# Reading a minibinder's interface with POP5, one side chain at a time

The target is ribonuclease P/MRP protein subunit POP5: MVRFKHRYLLCELVSEDARCRLSLDDRVLGGLVRDTIARVHGAFGAAACSVGFAVRYLNAYTGVVLLRCRKDFYQLVWSALPFITYLENKGHRYPCFFNTLHVGGTIRTCQKFLIQYNRRQLLILLQNCTDEGEREAIKKSVSRSCLLDREPVEELSDSAGEEVAEAME

The starting binder is a helical protein of 68 residues: NRAALLIRPIENDFKQGMDKEFAIFILREFLARRDKENLRIYAEVARRFFRDDPEMQRVVDEVLRRAQ

The site on POP5 includes helical residues R39 to H41, Q75, L76, W78, S79, P82 and F83, along with loop residue T85 and strand residues such as F97, N99 and T100. The binder meets it mainly with helices 1 and 2 and the loop between them. Every structure and outcome here is computed, and none has been checked by experiment.

Each candidate makes one replacement in the parent, meaning the best binder up to that point.

## 1. D13F

Binder residue D13, in helix 1, lies against target W78 and hydrogen-bonds to it. Would D13F be a step backward for this binder?

Yes, predicted binding worsens sharply, and the starting design remains the parent. The candidate cannot be placed reliably on POP5. Phenylalanine's side chain cannot form ordinary hydrogen bonds, which may be the trouble.

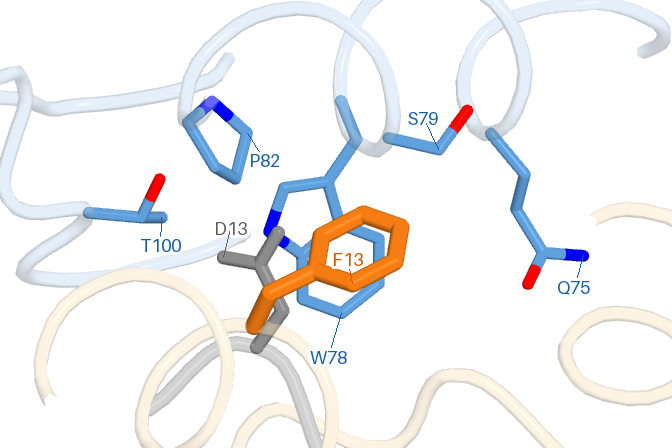
D13F is overlaid on the parent's pose, with the old side chain gray, the new one orange, and target residues including W78 and P82 blue. Only one of the repeated predictions is pictured each time, with dashes for its possible hydrogen bonds; a bond that most other predictions lack is treated as absent in the text.

## 2. D13Y

Tyrosine is another substitute for the aspartate that bonds to target W78. Does D13Y sacrifice binding strength?

No, predicted strength is preserved, though without a gain the parent stays. The ring rests against target W78, S79 and P82, and the side chain hydrogen-bonds to Q75. These contacts may offset losses elsewhere, including the bond from binder N12 to target N99. The contrast with phenylalanine suggests that the hydroxyl matters.

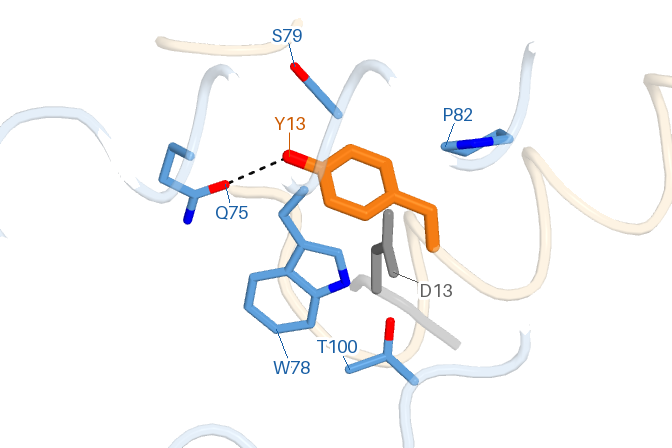
D13Y is shown among target Q75, W78, S79 and P82.

## 3. I26V

In binder helix 2, I26 sits against target H41 and S79. How does the I26V candidate stack up against the parent on binding?

It comes out ahead in the prediction and becomes the parent. Valine, one carbon smaller, only grazes those residues, but binder E29 now touches target H41 and hydrogen-bonds to it. Trimming the side chain plausibly makes room for that polar contact.

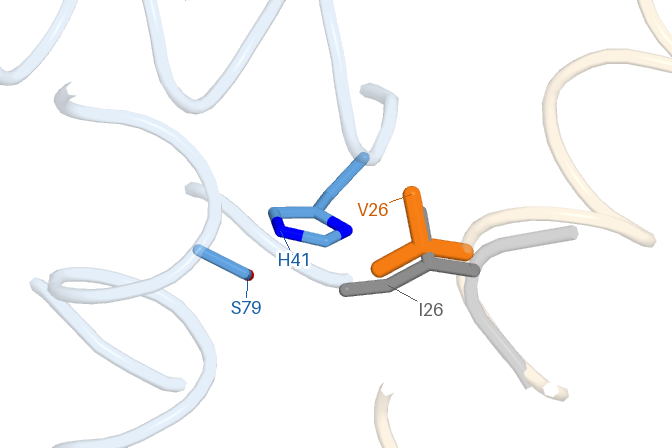
I26V appears beside target H41 and S79.

## 4. R33Q

Farther along helix 2, binder R33 hydrogen-bonds to the backbone of target R39. Does the R33Q candidate bind POP5 more tightly than the parent?

Yes, it is predicted to bind more tightly, and R33Q is carried forward. Glutamine bonds to the backbone of target V40 instead. A shorter, neutral side chain may suit this spot because it offers a hydrogen bond without bringing positive charge near target R39.

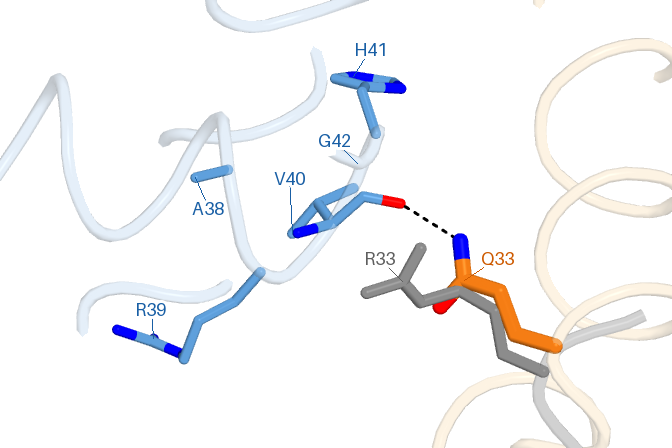
R33Q is shown with target residues A38 through G42.

## 5. D13A

Alanine removes the carboxylate through which binder D13 bonds to target W78. Would D13A be a step backward?

Yes, modelled binding worsens greatly, so D13 stays. Alanine still touches W78 but makes no hydrogen bond, and binder L5 and L6 both lose target T85. The missing bond may help set the position of helix 1.

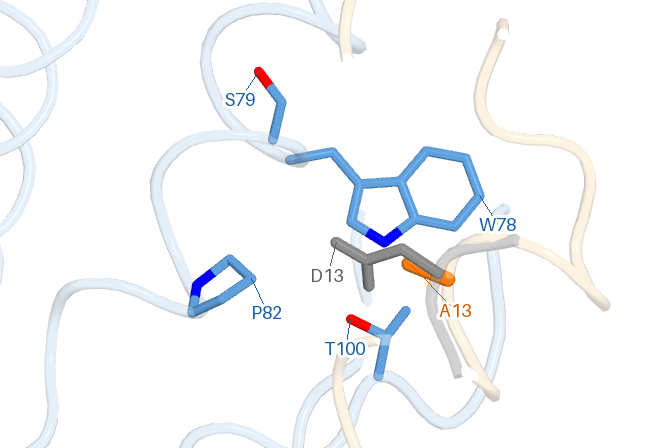
D13A appears with target W78, S79, P82 and T100.

## 6. F22L

Binder F22, in helix 2, nestles against target Q75, L76 and S79. Does F22L sacrifice binding strength?

Yes, much of the predicted strength is lost, and the parent stands. The binder adopts a different pose, with L22 against target R56 and I107. Leucine is also hydrophobic, so its shape may be what fits the original patch poorly.

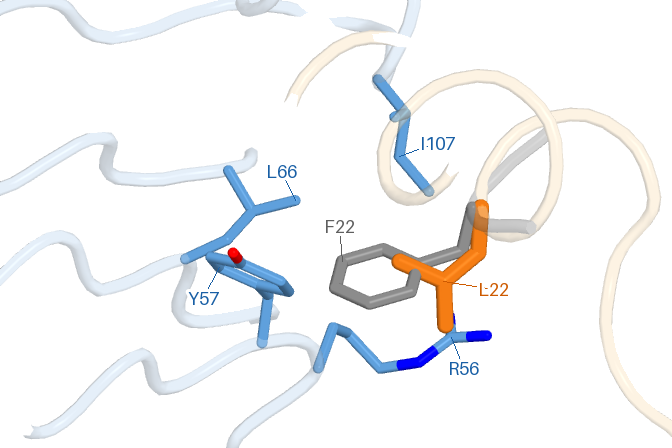
F22L is shown near target R56 and I107, with the parent overlaid on the candidate's pose.

## 7. L6A

Early in helix 1, binder L6 contacts target F83 and T85. How does L6A compare with the parent on binding?

It falls far behind in the prediction and is dropped. Alanine touches target P82 and F83 but not T85, and binder F22 loses target S79. A lone methyl group is probably too small to cover this surface.

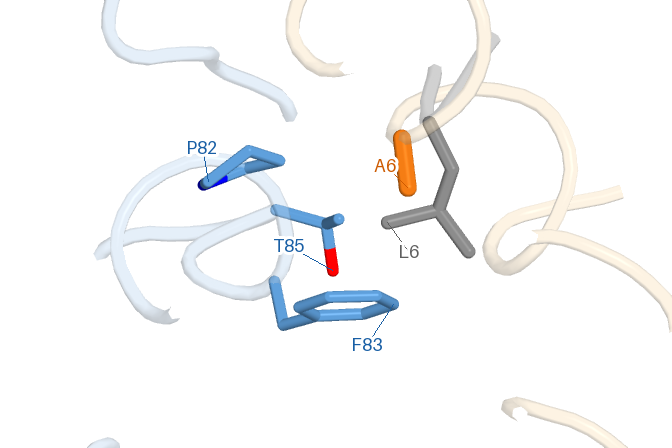
L6A appears beside target P82, F83 and T85.

## 8. V26I

Binder V26 only brushes target H41 and S79, and V26I restores the starting residue in a parent that now carries Q33. Does this candidate bind more tightly?

No, computed binding is much weaker, so valine stays. Isoleucine rests against target S79, a contact that does not explain so large a drop. Still, both comparisons at this position favor the smaller residue, so more contact need not mean a better design.

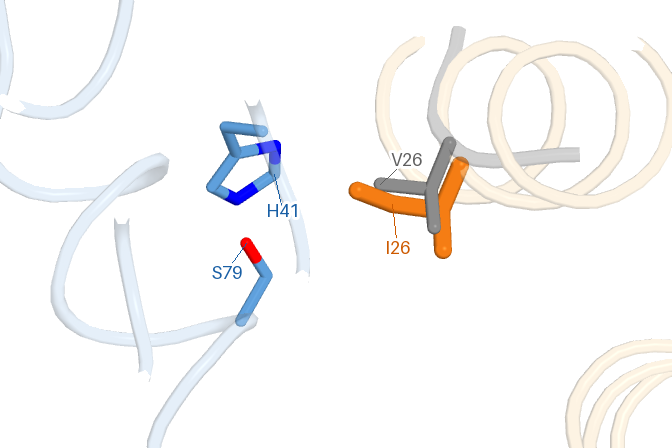
V26I is shown with target H41 and S79.

## 9. G17K

Binder G17 lies in the loop after helix 1, in faint contact with target W78. Would G17K set the binder back?

Yes, predicted binding worsens severely, and glycine is retained. No dependable pose emerges, so contacts cannot supply a reason. Glycine allows backbone angles that other residues resist, and the loop may need them to position its neighbors.

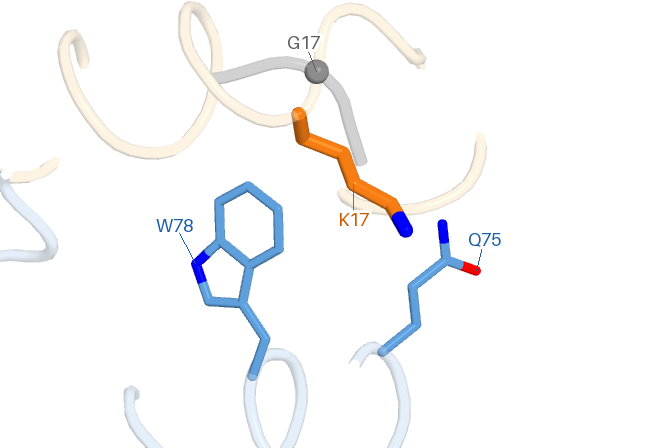
G17K appears near target Q75 and W78.

## 10. L6M

Methionine offers a longer, unbranched chain where binder L6 meets target F83 and T85. Does L6M sacrifice binding strength?

No, modelled strength holds about steady, and the parent is unchanged. Methionine reaches the same target residues. Taken with the alanine result, this suggests that hydrophobic bulk matters more here than exact shape.

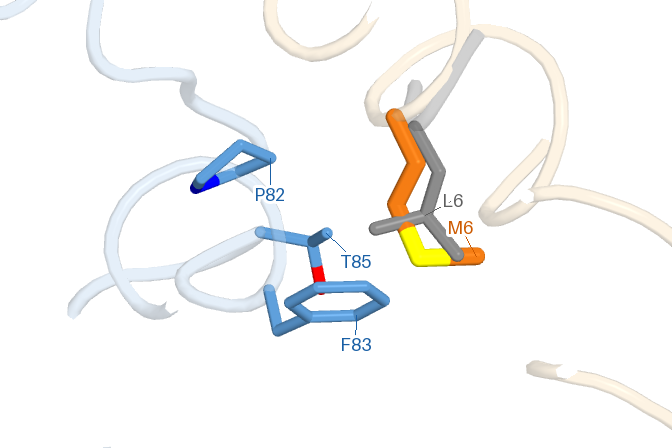
L6M is shown beside target P82, F83 and T85.

## 11. I10N

Binder I10, in helix 1, presses against target P82. How does I10N stack up against the parent?

Its predicted binding is far behind, so I10 stays. The candidate's placement is too uncertain to read contacts from. A polar amide is probably a poor partner for proline's nonpolar ring, and asparagine also tends to destabilize helices.

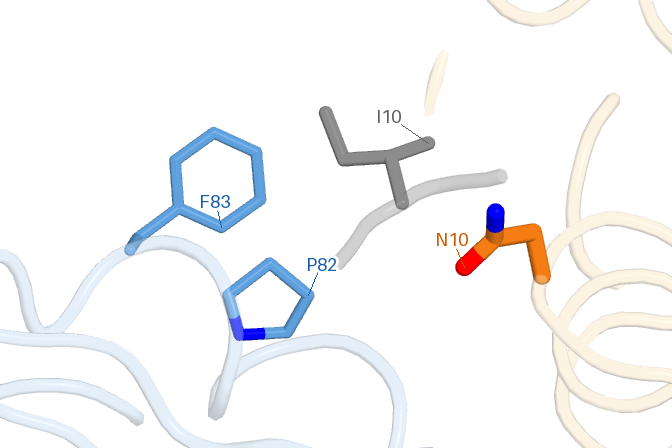
I10N is overlaid on the parent's pose beside target P82 and F83.

## 12. D13V

Valine puts a branched, nonpolar group where binder D13 touches and bonds to target W78. Does D13V bind more tightly than the parent?

No, binding is expected to be much weaker, and the replacement is discarded. There is no trustworthy pose to inspect. Like phenylalanine and alanine, valine lacks the hydrogen-bonding group that aspartate and tyrosine supply, a likely common cause.

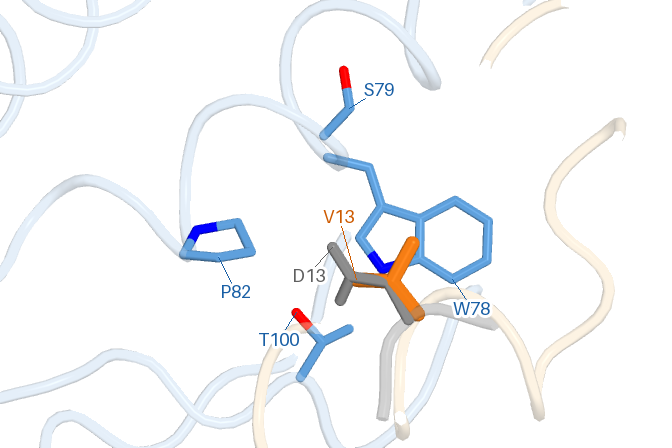
D13V appears with target W78, S79, P82 and T100.

## 13. E29N

In helix 2, binder E29 leans on target H41 and hydrogen-bonds to it. Would E29N be a step backward?

Yes, a large one in predicted binding, and E29 is kept. Asparagine bonds to both H41 and the backbone of target V40, but loses the close packing with H41, while binder F22 loses target S79. Glutamate's reach or charge may be worth more than added hydrogen bonds, though the contacts do not settle this.

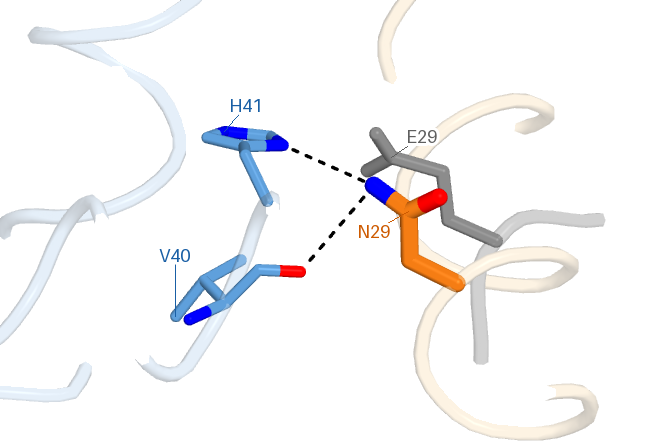
E29N is shown beside target V40 and H41.

## 14. Q16L

At the end of helix 1, binder Q16 lies against target W78. Does Q16L sacrifice binding strength?

No, predicted strength improves, and this candidate becomes the parent. Leucine keeps the W78 contact and also reaches target T100. Its nonpolar branch probably suits the tryptophan ring and threonine's methyl group better than an amide does.

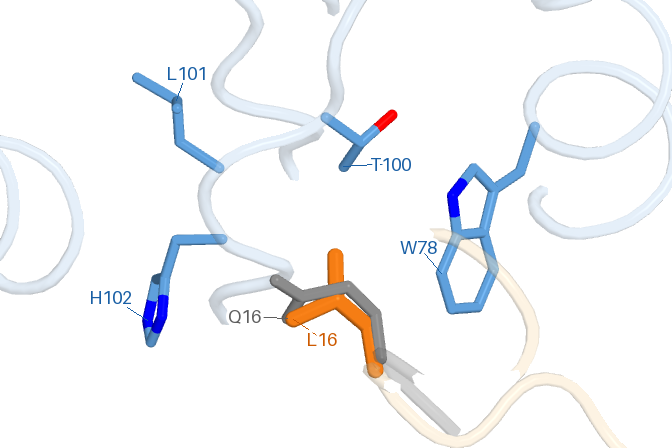
Q16L appears with target W78, T100, L101 and H102.

## 15. F22E

In the current parent, binder F22 contacts target H41 as well as Q75, L76 and S79. Where does F22E stand against the parent on binding?

It trails far behind in the prediction and is set aside. The binder sits differently, and E22 finds no consistent partner on POP5. Burying a charge in place of a hydrophobic ring is probably too costly.

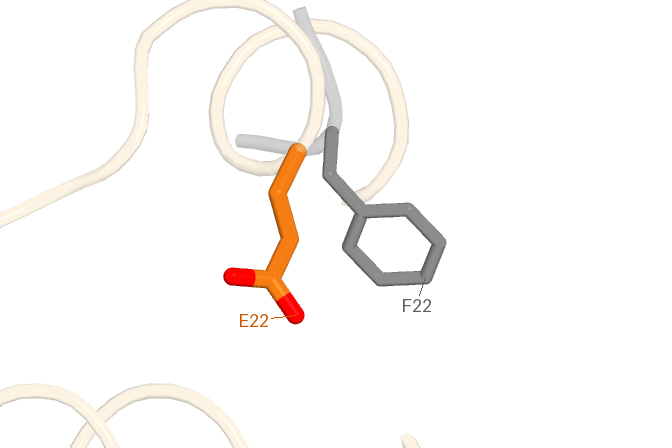
F22E is shown with the parent overlaid on the candidate's pose.

## 16. M18Q

From the binder's loop, M18 reaches target W78 and S79. Does M18Q bind POP5 more tightly than the parent?

No, computed binding is far weaker, so methionine stays. The prediction settles on no reliable arrangement. Glutamine is similar in length but polar, which suggests that the surface beside target W78 needs a hydrophobic partner here.

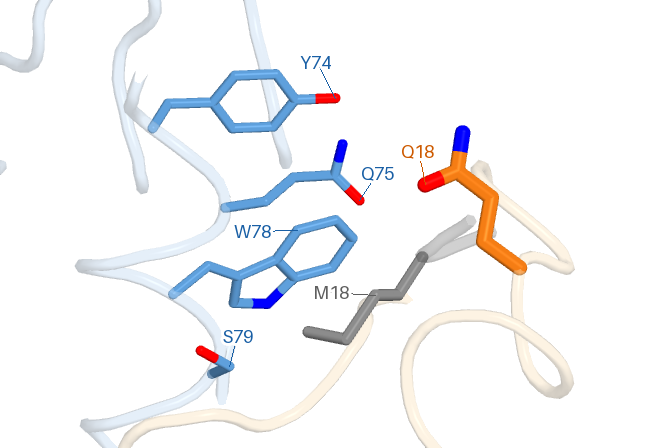
M18Q is overlaid on the parent's pose near target Y74, Q75, W78 and S79.

## 17. N12Q

Binder N12, in helix 1, hydrogen-bonds to target N99 and to the backbone of T100. Would N12Q be a step backward?

Yes, predicted binding worsens greatly, and N12 remains. Glutamine holds the T100 bond but loses N99. The amide is the same, so the extra carbon likely moves it out of position to serve both partners.

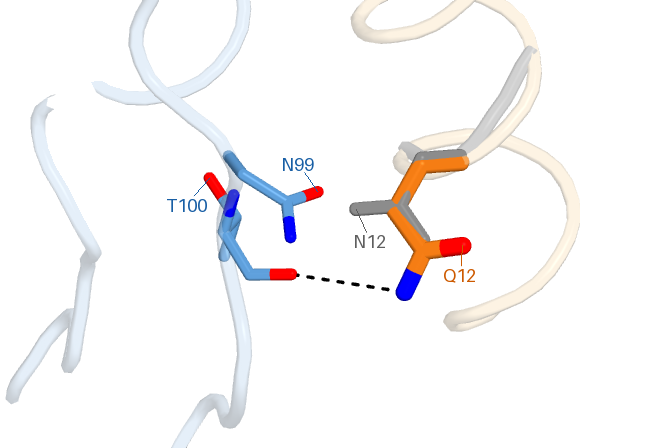
N12Q appears beside target N99 and T100.

## 18. F22I

Isoleucine replaces the ring that binder F22 sets against target H41, Q75, L76 and S79. Does F22I sacrifice binding strength?

No, predicted strength is roughly preserved, and the parent keeps its place. I22 touches only target Q75, and binder E29 loses target H41. However, binder F25 now covers target H41 and L76, and binder Q33 bonds to the backbone of target R39. These neighbors may compensate, though it is unclear why leucine is not similarly tolerated.

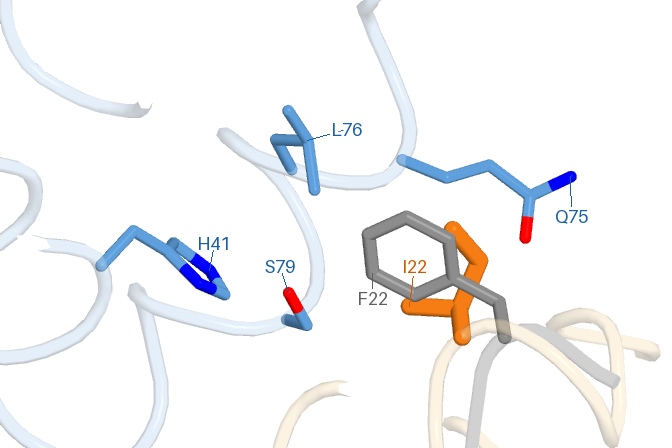
F22I is shown among target H41, Q75, L76 and S79.

## The design and its interface

The best design carries I26V, R33Q and Q16L, and is predicted to bind far better than the start, with a confidently modelled interface. Its sequence is: NRAALLIRPIENDFKLGMDKEFAIFVLREFLAQRDKENLRIYAEVARRFFRDDPEMQRVVDEVLRRAQ

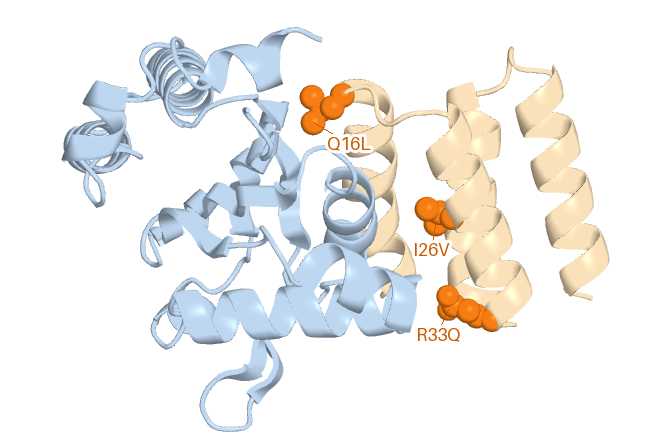
The whole complex shows POP5 in pale blue and the binder in pale orange, with side chains that differ from the start as orange spheres.

The predictions favor hydrophobic cover over target W78, P82 and F83. On the binder, that means leucine or methionine at 6, isoleucine at 10, leucine at 16 and methionine at 18. Position 22 accepts phenylalanine or isoleucine, but not leucine or glutamate. Binder F30, N38 and Y42 also meet target F83, and binder D19 bonds to target Q75, though no candidate tests them.

Around that cover, the predictions favor polar binder side chains of particular reach: asparagine at 12 for target N99 and T100, a hydrogen-bonding aspartate or tyrosine at 13, glutamate at 29 for target H41, and glutamine at 33 for the backbone of target V40. They also prefer valine to isoleucine at 26, and glycine to lysine at 17. They argue against making the hydrophobic contacts polar, shrinking position 6 to alanine, removing the hydrogen-bonding group at 13, or assuming that similar side chains are interchangeable.